# Designing a minibinder for a Bacillales nuclease domain

The target is the Phage-Barnase-EndoU-ColicinE5/D-RelE like nuclease 4 domain-containing protein from Bacillales.

Target sequence: MNPYIYQFEIVDESGEKPVKRTIELRFDQENFCHLFGLESIVRRHVRNTGPYKGQAGWDTIKNGIIDFSDLKVKNKGGFTDNKARFVFFYLVPRLFESPKGLLFDPDKVSVNTYVDCELLFYDQFQKTYVHIGIMEDINLGYYIPKTFLIEKMTKQSDGQKYIKRQQTIHVTKISKEEIEII

Starting binder: QKEEFKKYLEKLLSAKNLEEYEKVMKEFAKKLKDSDDDDDFDELYSLRHLADIYYAVFGKHLKLSKKEQ

Here is the predicted structure of the unmutated complex.
Amino acid sequence: MNPYIYQFEIVDESGEKPVKRTIELRFDQENFCHLFGLESIVRRHVRNTGPYKGQAGWDTIKNGIIDFSDLKVKNKGGFTDNKARFVFFYLVPRLFESPKGLLFDPDKVSVNTYVDCELLFYDQFQKTYVHIGIMEDINLGYYIPKTFLIEKMTKQSDGQKYIKRQQTIHVTKISKEEIEII
Amino acid sequence: QKEEFKKYLEKLLSAKNLEEYEKVMKEFAKKLKDSDDDDDFDELYSLRHLADIYYAVFGKHLKLSKKEQ
Repeated sequence: MNPYIYQFEIVDESGEKPVKRTIELRFDQENFCHLFGLESIVRRHVRNTGPYKGQAGWDTIKNGIIDFSDLKVKNKGGFTDNKARFVFFYLVPRLFESPKGLLFDPDKVSVNTYVDCELLFYDQFQKTYVHIGIMEDINLGYYIPKTFLIEKMTKQSDGQKYIKRQQTIHVTKISKEEIEII
Repeated sequence: QKEEFKKYLEKLLSAKNLEEYEKVMKEFAKKLKDSDDDDDFDELYSLRHLADIYYAVFGKHLKLSKKEQ
């Protein structure tokens, strides 16, 4: 199976005239750990976070050196709070088929947030909002996934924490292409 | 436990479209949700399995040496 490149057309109407641009999104191995917040789960519970981030984290996981049990032993609450990400990640391709997009501004979230992304793609599945945040990596020249967020609707929350008051952008998937290994 | 995930991974890799992919993953996710015990969750699922899904679905965009760029 060859790697995929996602291409989207973005129409940003926040200025006086609409601006159209094409972006490229790729899912690199070193993006995996951060996307699922593994470092954040263990940060205050280990001396060295290196095995939980970047390429080293990917290699550590693929070699079976760390697993869910390691997360639970170090921070049970953090694991539990992020369990939904591990279960619902399979919905991400569906988000890309009819993307709903935001030009994301963390200052517009009603509570303080450290979500670090430029664009947020989202959709609702039953009583759950599913979001993937992406950002251009200037050195790579394409967008990478930065964060994957699950917000469940409850009696106390409409689940729209990350989407209300944000600027909507129009997003169209242009392609999902296989590429040869480079 | 590893044998059971191997079945899902094989079905995942043979999926021809989004509908087939989602059917396989929804079935697996249902097994995970029906598990009330953390030990049952660990027997069915792992970070390695999540990485396999990530790799299979979103791309095997491996970091190759710079000589190939």

All structures here are computed, as is every verdict on binding; nothing was measured.

Trial 1. Problem: What happens with aspartate in place of the binder's Ala29, tryptophan in place of Phe41 and arginine in place of His61? On the target, Ala29 touches Tyr90, Phe41 meets Phe68, Phe79, Lys83 and Val87, and His61 touches Arg26. Solution: Predicted affinity falls. Asp29 hydrogen-bonds to Tyr90 and Trp41 adds target Phe86, but Arg61 only grazes the target and a salt bridge to its Lys76 disappears. No substitution can be blamed individually.

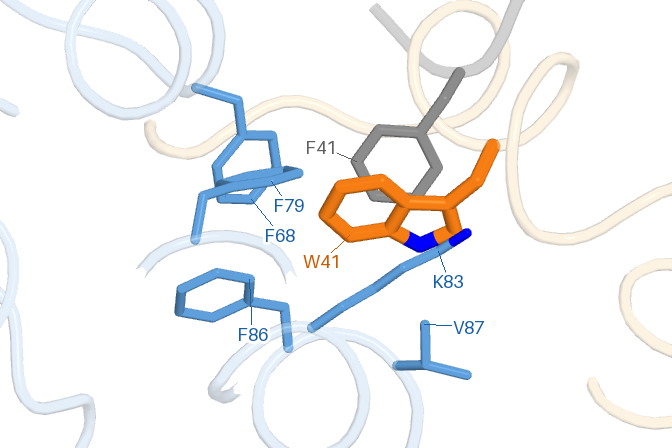
Tryptophan in place of Phe41 near target Phe68, Phe79 and Phe86, with the old side chain gray, the new one orange and target residues blue. In every panel, a dashed line is a polar contact in that particular model; a bond that most other predictions lack is treated as absent in the text.

Trial 2. Problem: How does the binder fare with valine, glycine and aspartate in place of Ala51, Ala56 and Phe58? Ala51 touches target Phe32 and Trp58, Ala56 has no lasting contact, and Phe58 nestles among target Tyr6, Phe27, Phe89, Val92 and Pro93. Solution: The combination is predicted to diminish binding. The binder shifts, and Asp58 touches only target Tyr4. Trading a ring for a charge at a hydrophobic patch is a likely cost.

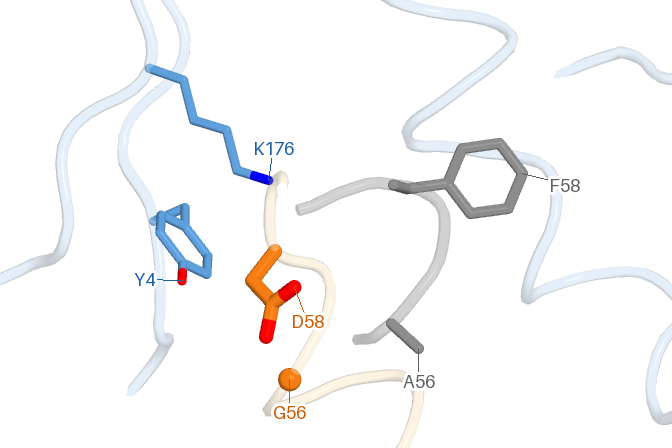
Aspartate and glycine in place of Phe58 and Ala56 near target Tyr4 and Lys176, with the old binder overlaid on the new pose.

Trial 3. Problem: What about serine in place of Arg48, which hydrogen-bonds to the backbone of target Lys62? Solution: This is predicted to boost binding, and Ser48 joins the reference. It merely brushes target Ile61 and Lys62, so the benefit may come from removing a positive charge beside a lysine.

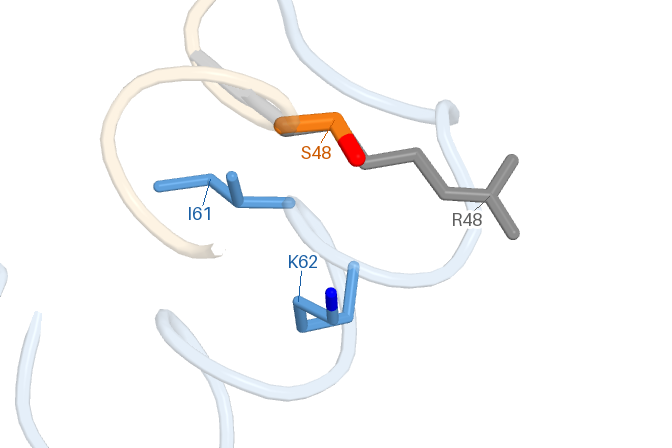
Serine in place of Arg48, beside target Ile61 and Lys62.

Trial 4. Problem: What does phenylalanine do in place of Tyr45? This loop tyrosine rests against target Phe68 and Phe86 and hydrogen-bonds to the latter's backbone. Solution: Predicted affinity rises, and Phe45 is carried forward. The ring keeps both partners without the hydrogen bond. Perhaps that bond does not repay the cost of pulling a hydroxyl out of water.

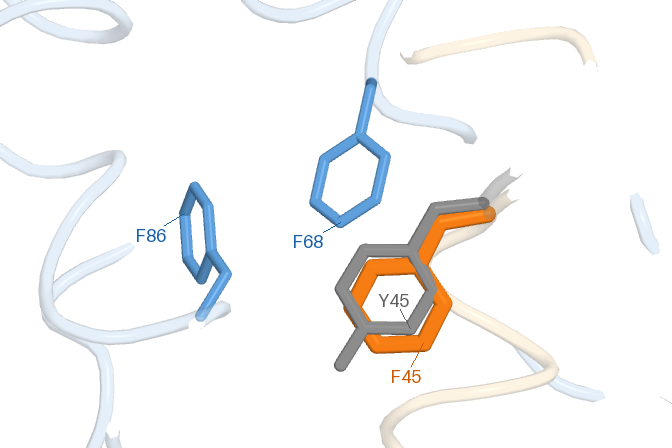
Phenylalanine in place of Tyr45, with target Phe68 and Phe86.

Trial 5. Problem: What follows from arginine, glycine and methionine in place of Leu18, Ala29 and Phe45? Leu18 lies against target Pro93, Arg94 and Glu97, Ala29 against Tyr90, and Phe45 against Phe68 and Phe86. Solution: The set is predicted to destabilize the complex greatly. Met45 keeps its partners, but Arg18 and Gly29 disengage and the pose shifts. The binder's second helix, which carries both, probably loses its grip.

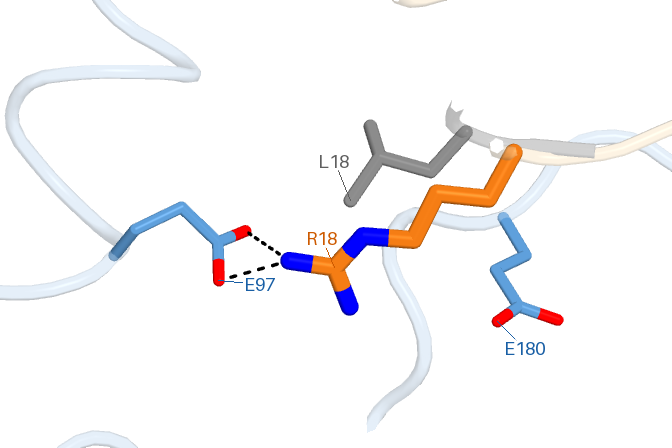
Arginine in place of Leu18 near target Glu97 and Glu180, with the old binder overlaid on the new pose.

Trial 6. Problem: What is the effect of phenylalanine in place of Asp36, which has no stable contact with the target? Solution: It is predicted to be damaging. The new ring finds no partner either, although the neighboring loop gains contacts. An exposed hydrophobic group may simply be a liability in this pose.

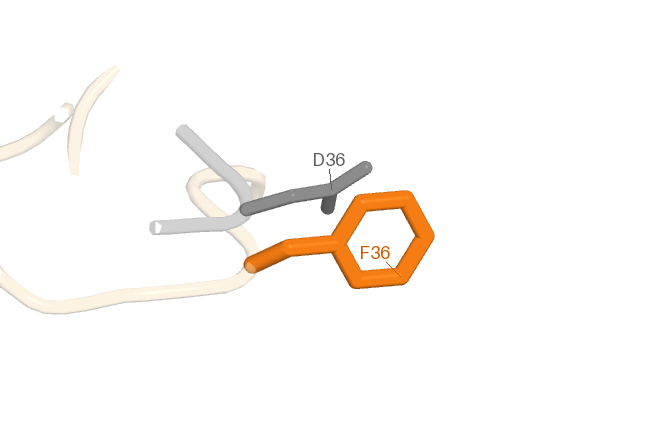
Phenylalanine in place of Asp36, with no target residue near enough to draw.

Trial 7. Problem: What comes of leucine, proline and aspartate in place of Glu22, Asp38 and Lys60? Glu22 forms a salt bridge with target Arg94, Asp38 forms one with Lys83 and touches Lys72, and Lys60 skims the surface. Solution: Predicted affinity falls sharply. Leu22 still touches Arg94 and Pro38 keeps a backbone hydrogen bond to Lys72, while Asp60 sits free. Both salt bridges are gone, a plausible cause.

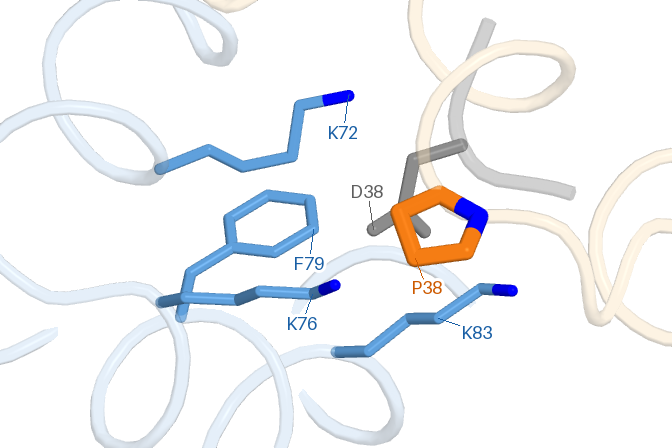
Proline in place of Asp38, near target Lys72, Lys76, Phe79 and Lys83.

Trial 8. Problem: How does tyrosine do in place of Leu50, which sits among target Phe32, Phe36, Phe86 and Phe89? Solution: It is predicted to diminish binding severely. Tyr50 keeps those neighbors and hydrogen-bonds to the Phe86 backbone, but the second helix loses contacts with target Arg94 and Val87. In these surroundings, the larger ring may wedge the partners apart.

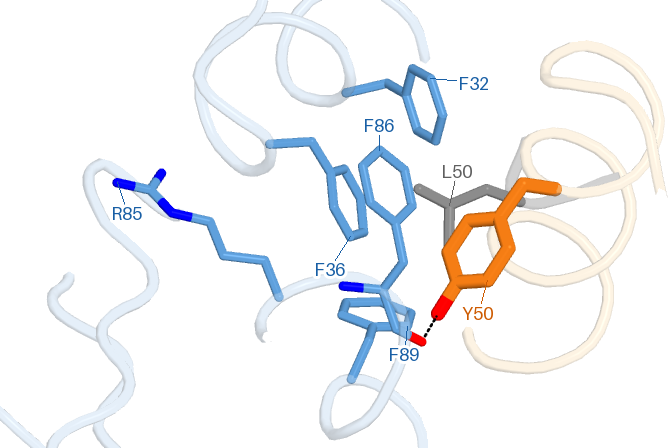
Tyrosine in place of Leu50, among target Phe32, Phe36, Phe86 and Phe89.

Trial 9. Problem: What happens with aspartate in place of Gly59, which lightly touches target Pro3, Tyr4 and Phe27? Solution: A large drop in affinity is predicted. Asp59 presses on Tyr4 and lies close to target Glu178, while the binder's Leu18 loses its contacts. Charge repulsion and added bulk are both likely contributors.

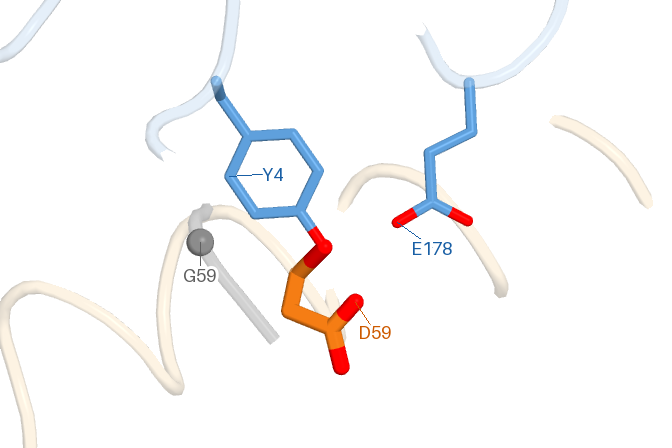
Aspartate in place of Gly59 near target Tyr4 and Glu178, with the old binder overlaid on the new pose.

Trial 10. Problem: What about tryptophan in place of Leu18, the neighbor of target Pro93, Arg94 and Glu97? Solution: This is predicted to be very damaging. Trp18 no longer reaches Glu97, and the salt bridge from the binder's Glu19 to Arg94 breaks. The bulky ring probably fits this spot poorly.

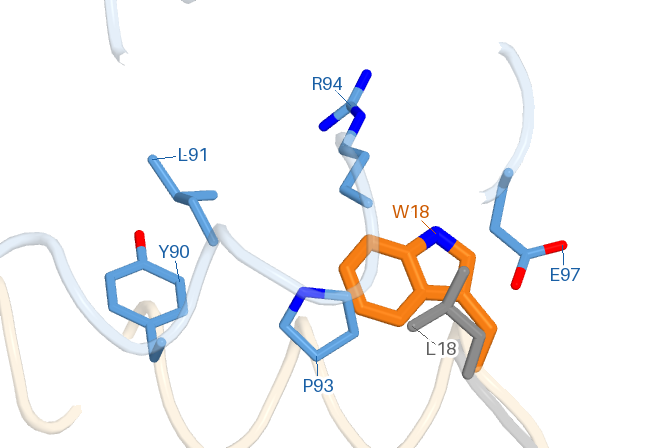
Tryptophan in place of Leu18, near target Pro93, Arg94 and Glu97.

Trial 11. Problem: What results from phenylalanine, tyrosine and methionine in place of Asp36, Leu50 and Tyr54? Asp36 is unengaged and Leu50 sits in the target's phenylalanine cluster. Tyr54 touches target residues including Phe27, Phe32, Trp58 and Phe89, and hydrogen-bonds to the Asp28 backbone. Solution: Together they are predicted to stabilize the complex greatly, and all three enter the reference. The pose shifts and Leu18 lets go. The binder's Phe36 now meets target Phe79, Lys83 and Phe86; Tyr50 meets target Phe36, Phe68 and Phe86, hydrogen-bonding to the Phe86 backbone; and Met54 meets target Phe36, Phe89 and Tyr90. The first two substitutions each lowered predicted affinity alone, so flexible Met54 may permit a pose that suits them, though it is never tested by itself.

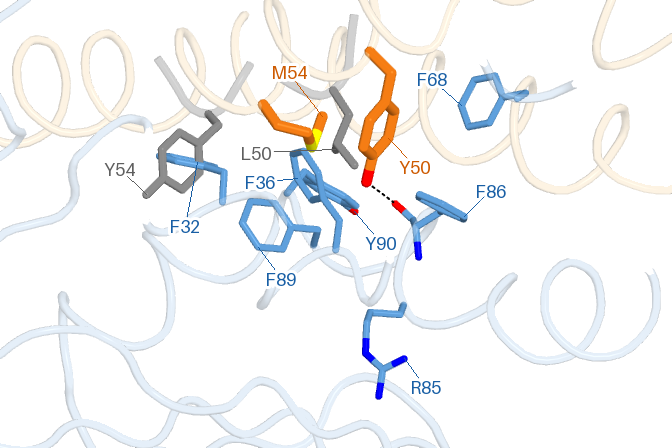
Methionine and tyrosine in place of Tyr54 and Leu50, among target Phe36, Phe68, Phe86, Phe89 and Tyr90.

Trial 12. Problem: How does methionine behave in place of Leu47, which touches target Ile61, Ile66, Asp67 and Phe68? Solution: It is predicted to be tolerated, with little change, so Leu47 stays. Met47 preserves a backbone hydrogen bond to Asp67 and reaches target Leu38, Leu71 and Phe86. Lost contacts at binder Ser48 and Ala51 may offset those gains.

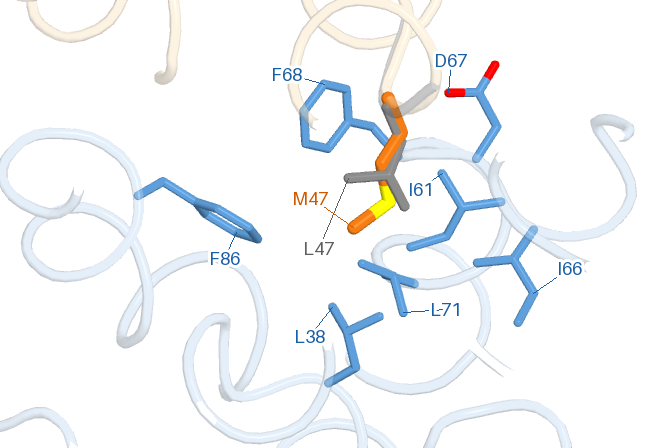
Methionine in place of Leu47, near target Leu38, Ile61, Asp67, Phe68 and Leu71.

Trial 13. Problem: What does alanine do in place of Tyr55? The tyrosine touches target Met1, Tyr4, Gln29, Phe32 and Trp58 and hydrogen-bonds to the Asn2 backbone. Solution: Predicted affinity falls. Ala55 retains only faint contact with Met1, Tyr4 and Trp58, suggesting that the ring is needed to span this surface.

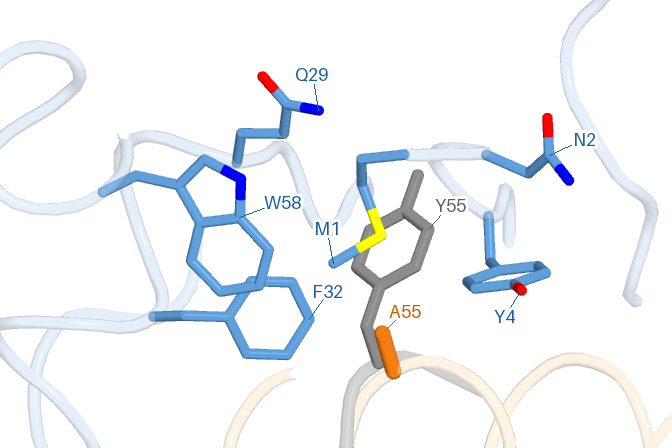
Alanine in place of Tyr55, near target Met1, Asn2, Tyr4, Phe32 and Trp58.

Trial 14. Problem: What happens with glutamine, methionine and isoleucine in place of Glu22, Phe45 and Leu47? Glu22 pairs with target Arg94, Phe45 touches Phe68, and Leu47 lies between Ile61 and Phe68. Solution: These are predicted to be highly damaging. The model cannot place the binder reliably, so there are no new contacts to explain the result.

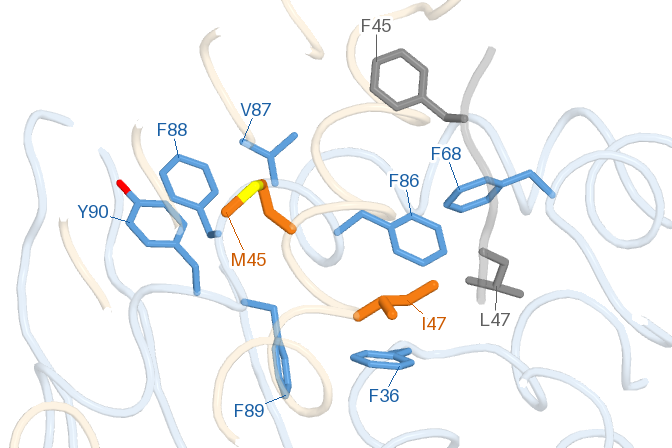
Isoleucine and methionine in place of Leu47 and Phe45 near target Phe36, Phe68 and Phe86, with the variant overlaid on the earlier pose.

Trial 15. Problem: What about valine in place of Ala51, which rests on target Phe36 and Trp58? Solution: Predicted affinity is essentially unchanged, and the reference keeps alanine. Val51 gains target Ile61 as binder Ser48 loses it, apparently an even trade.

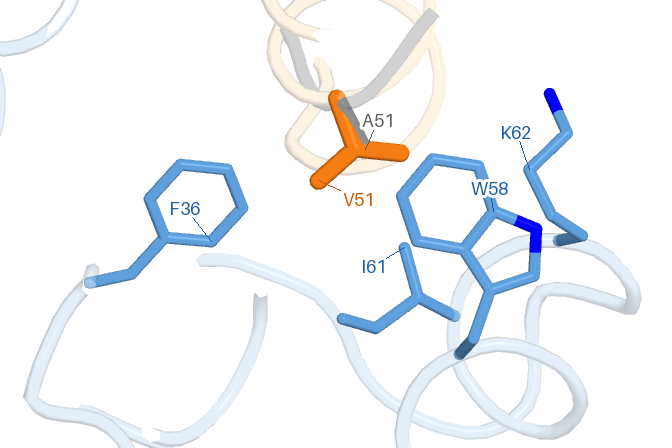
Valine in place of Ala51, near target Phe36, Trp58, Ile61 and Lys62.

The best design comes from trial 11 and carries Phe36, Phe45, Ser48, Tyr50 and Met54. It is predicted to bind far better than the starting binder, with a confidently modelled interface.

Final binder: QKEEFKKYLEKLLSAKNLEEYEKVMKEFAKKLKDSFDDDDFDELFSLSHYADIMYAVFGKHLKLSKKEQ

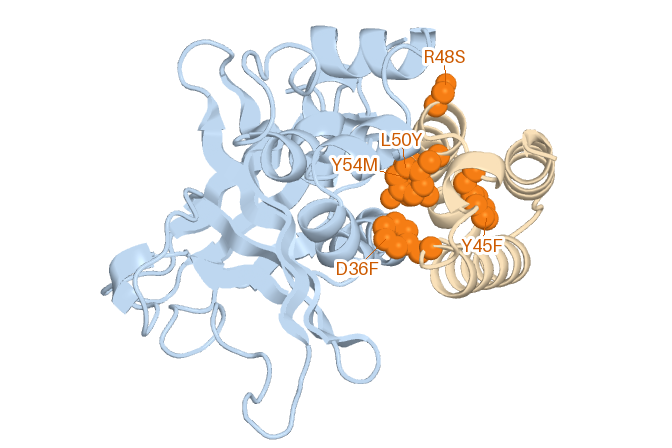
The final complex, with the target pale blue, the binder pale orange and the substituted side chains as orange spheres.

The predictions favor hydrophobic side chains across the target's aromatic surface. Binder Phe36, Tyr50 and Met54 work as a set, covering target Phe36, Phe68, Phe79, Phe86, Phe89 and Tyr90. Rings at binder positions 55 and 58 cover the region around target Tyr4 and Phe32. Position 45 prefers phenylalanine to tyrosine, and 48 prefers serine to arginine. Position 47 accepts leucine or methionine, and 51 alanine or valine. Around this core, binder Glu22, Asp37, Asp42 and Asp52 pair with target Arg94, Lys83, Lys72 and Lys62, respectively.

The predictions argue against aspartate at binder position 59, tryptophan at 18 and alanine at 55. Less certainly, because other substitutions came with them, they disfavor a charge at 58 and removing the acids that form salt bridges. They also discourage adding the ring at 36 or 50 alone, since each is favored only within the full set.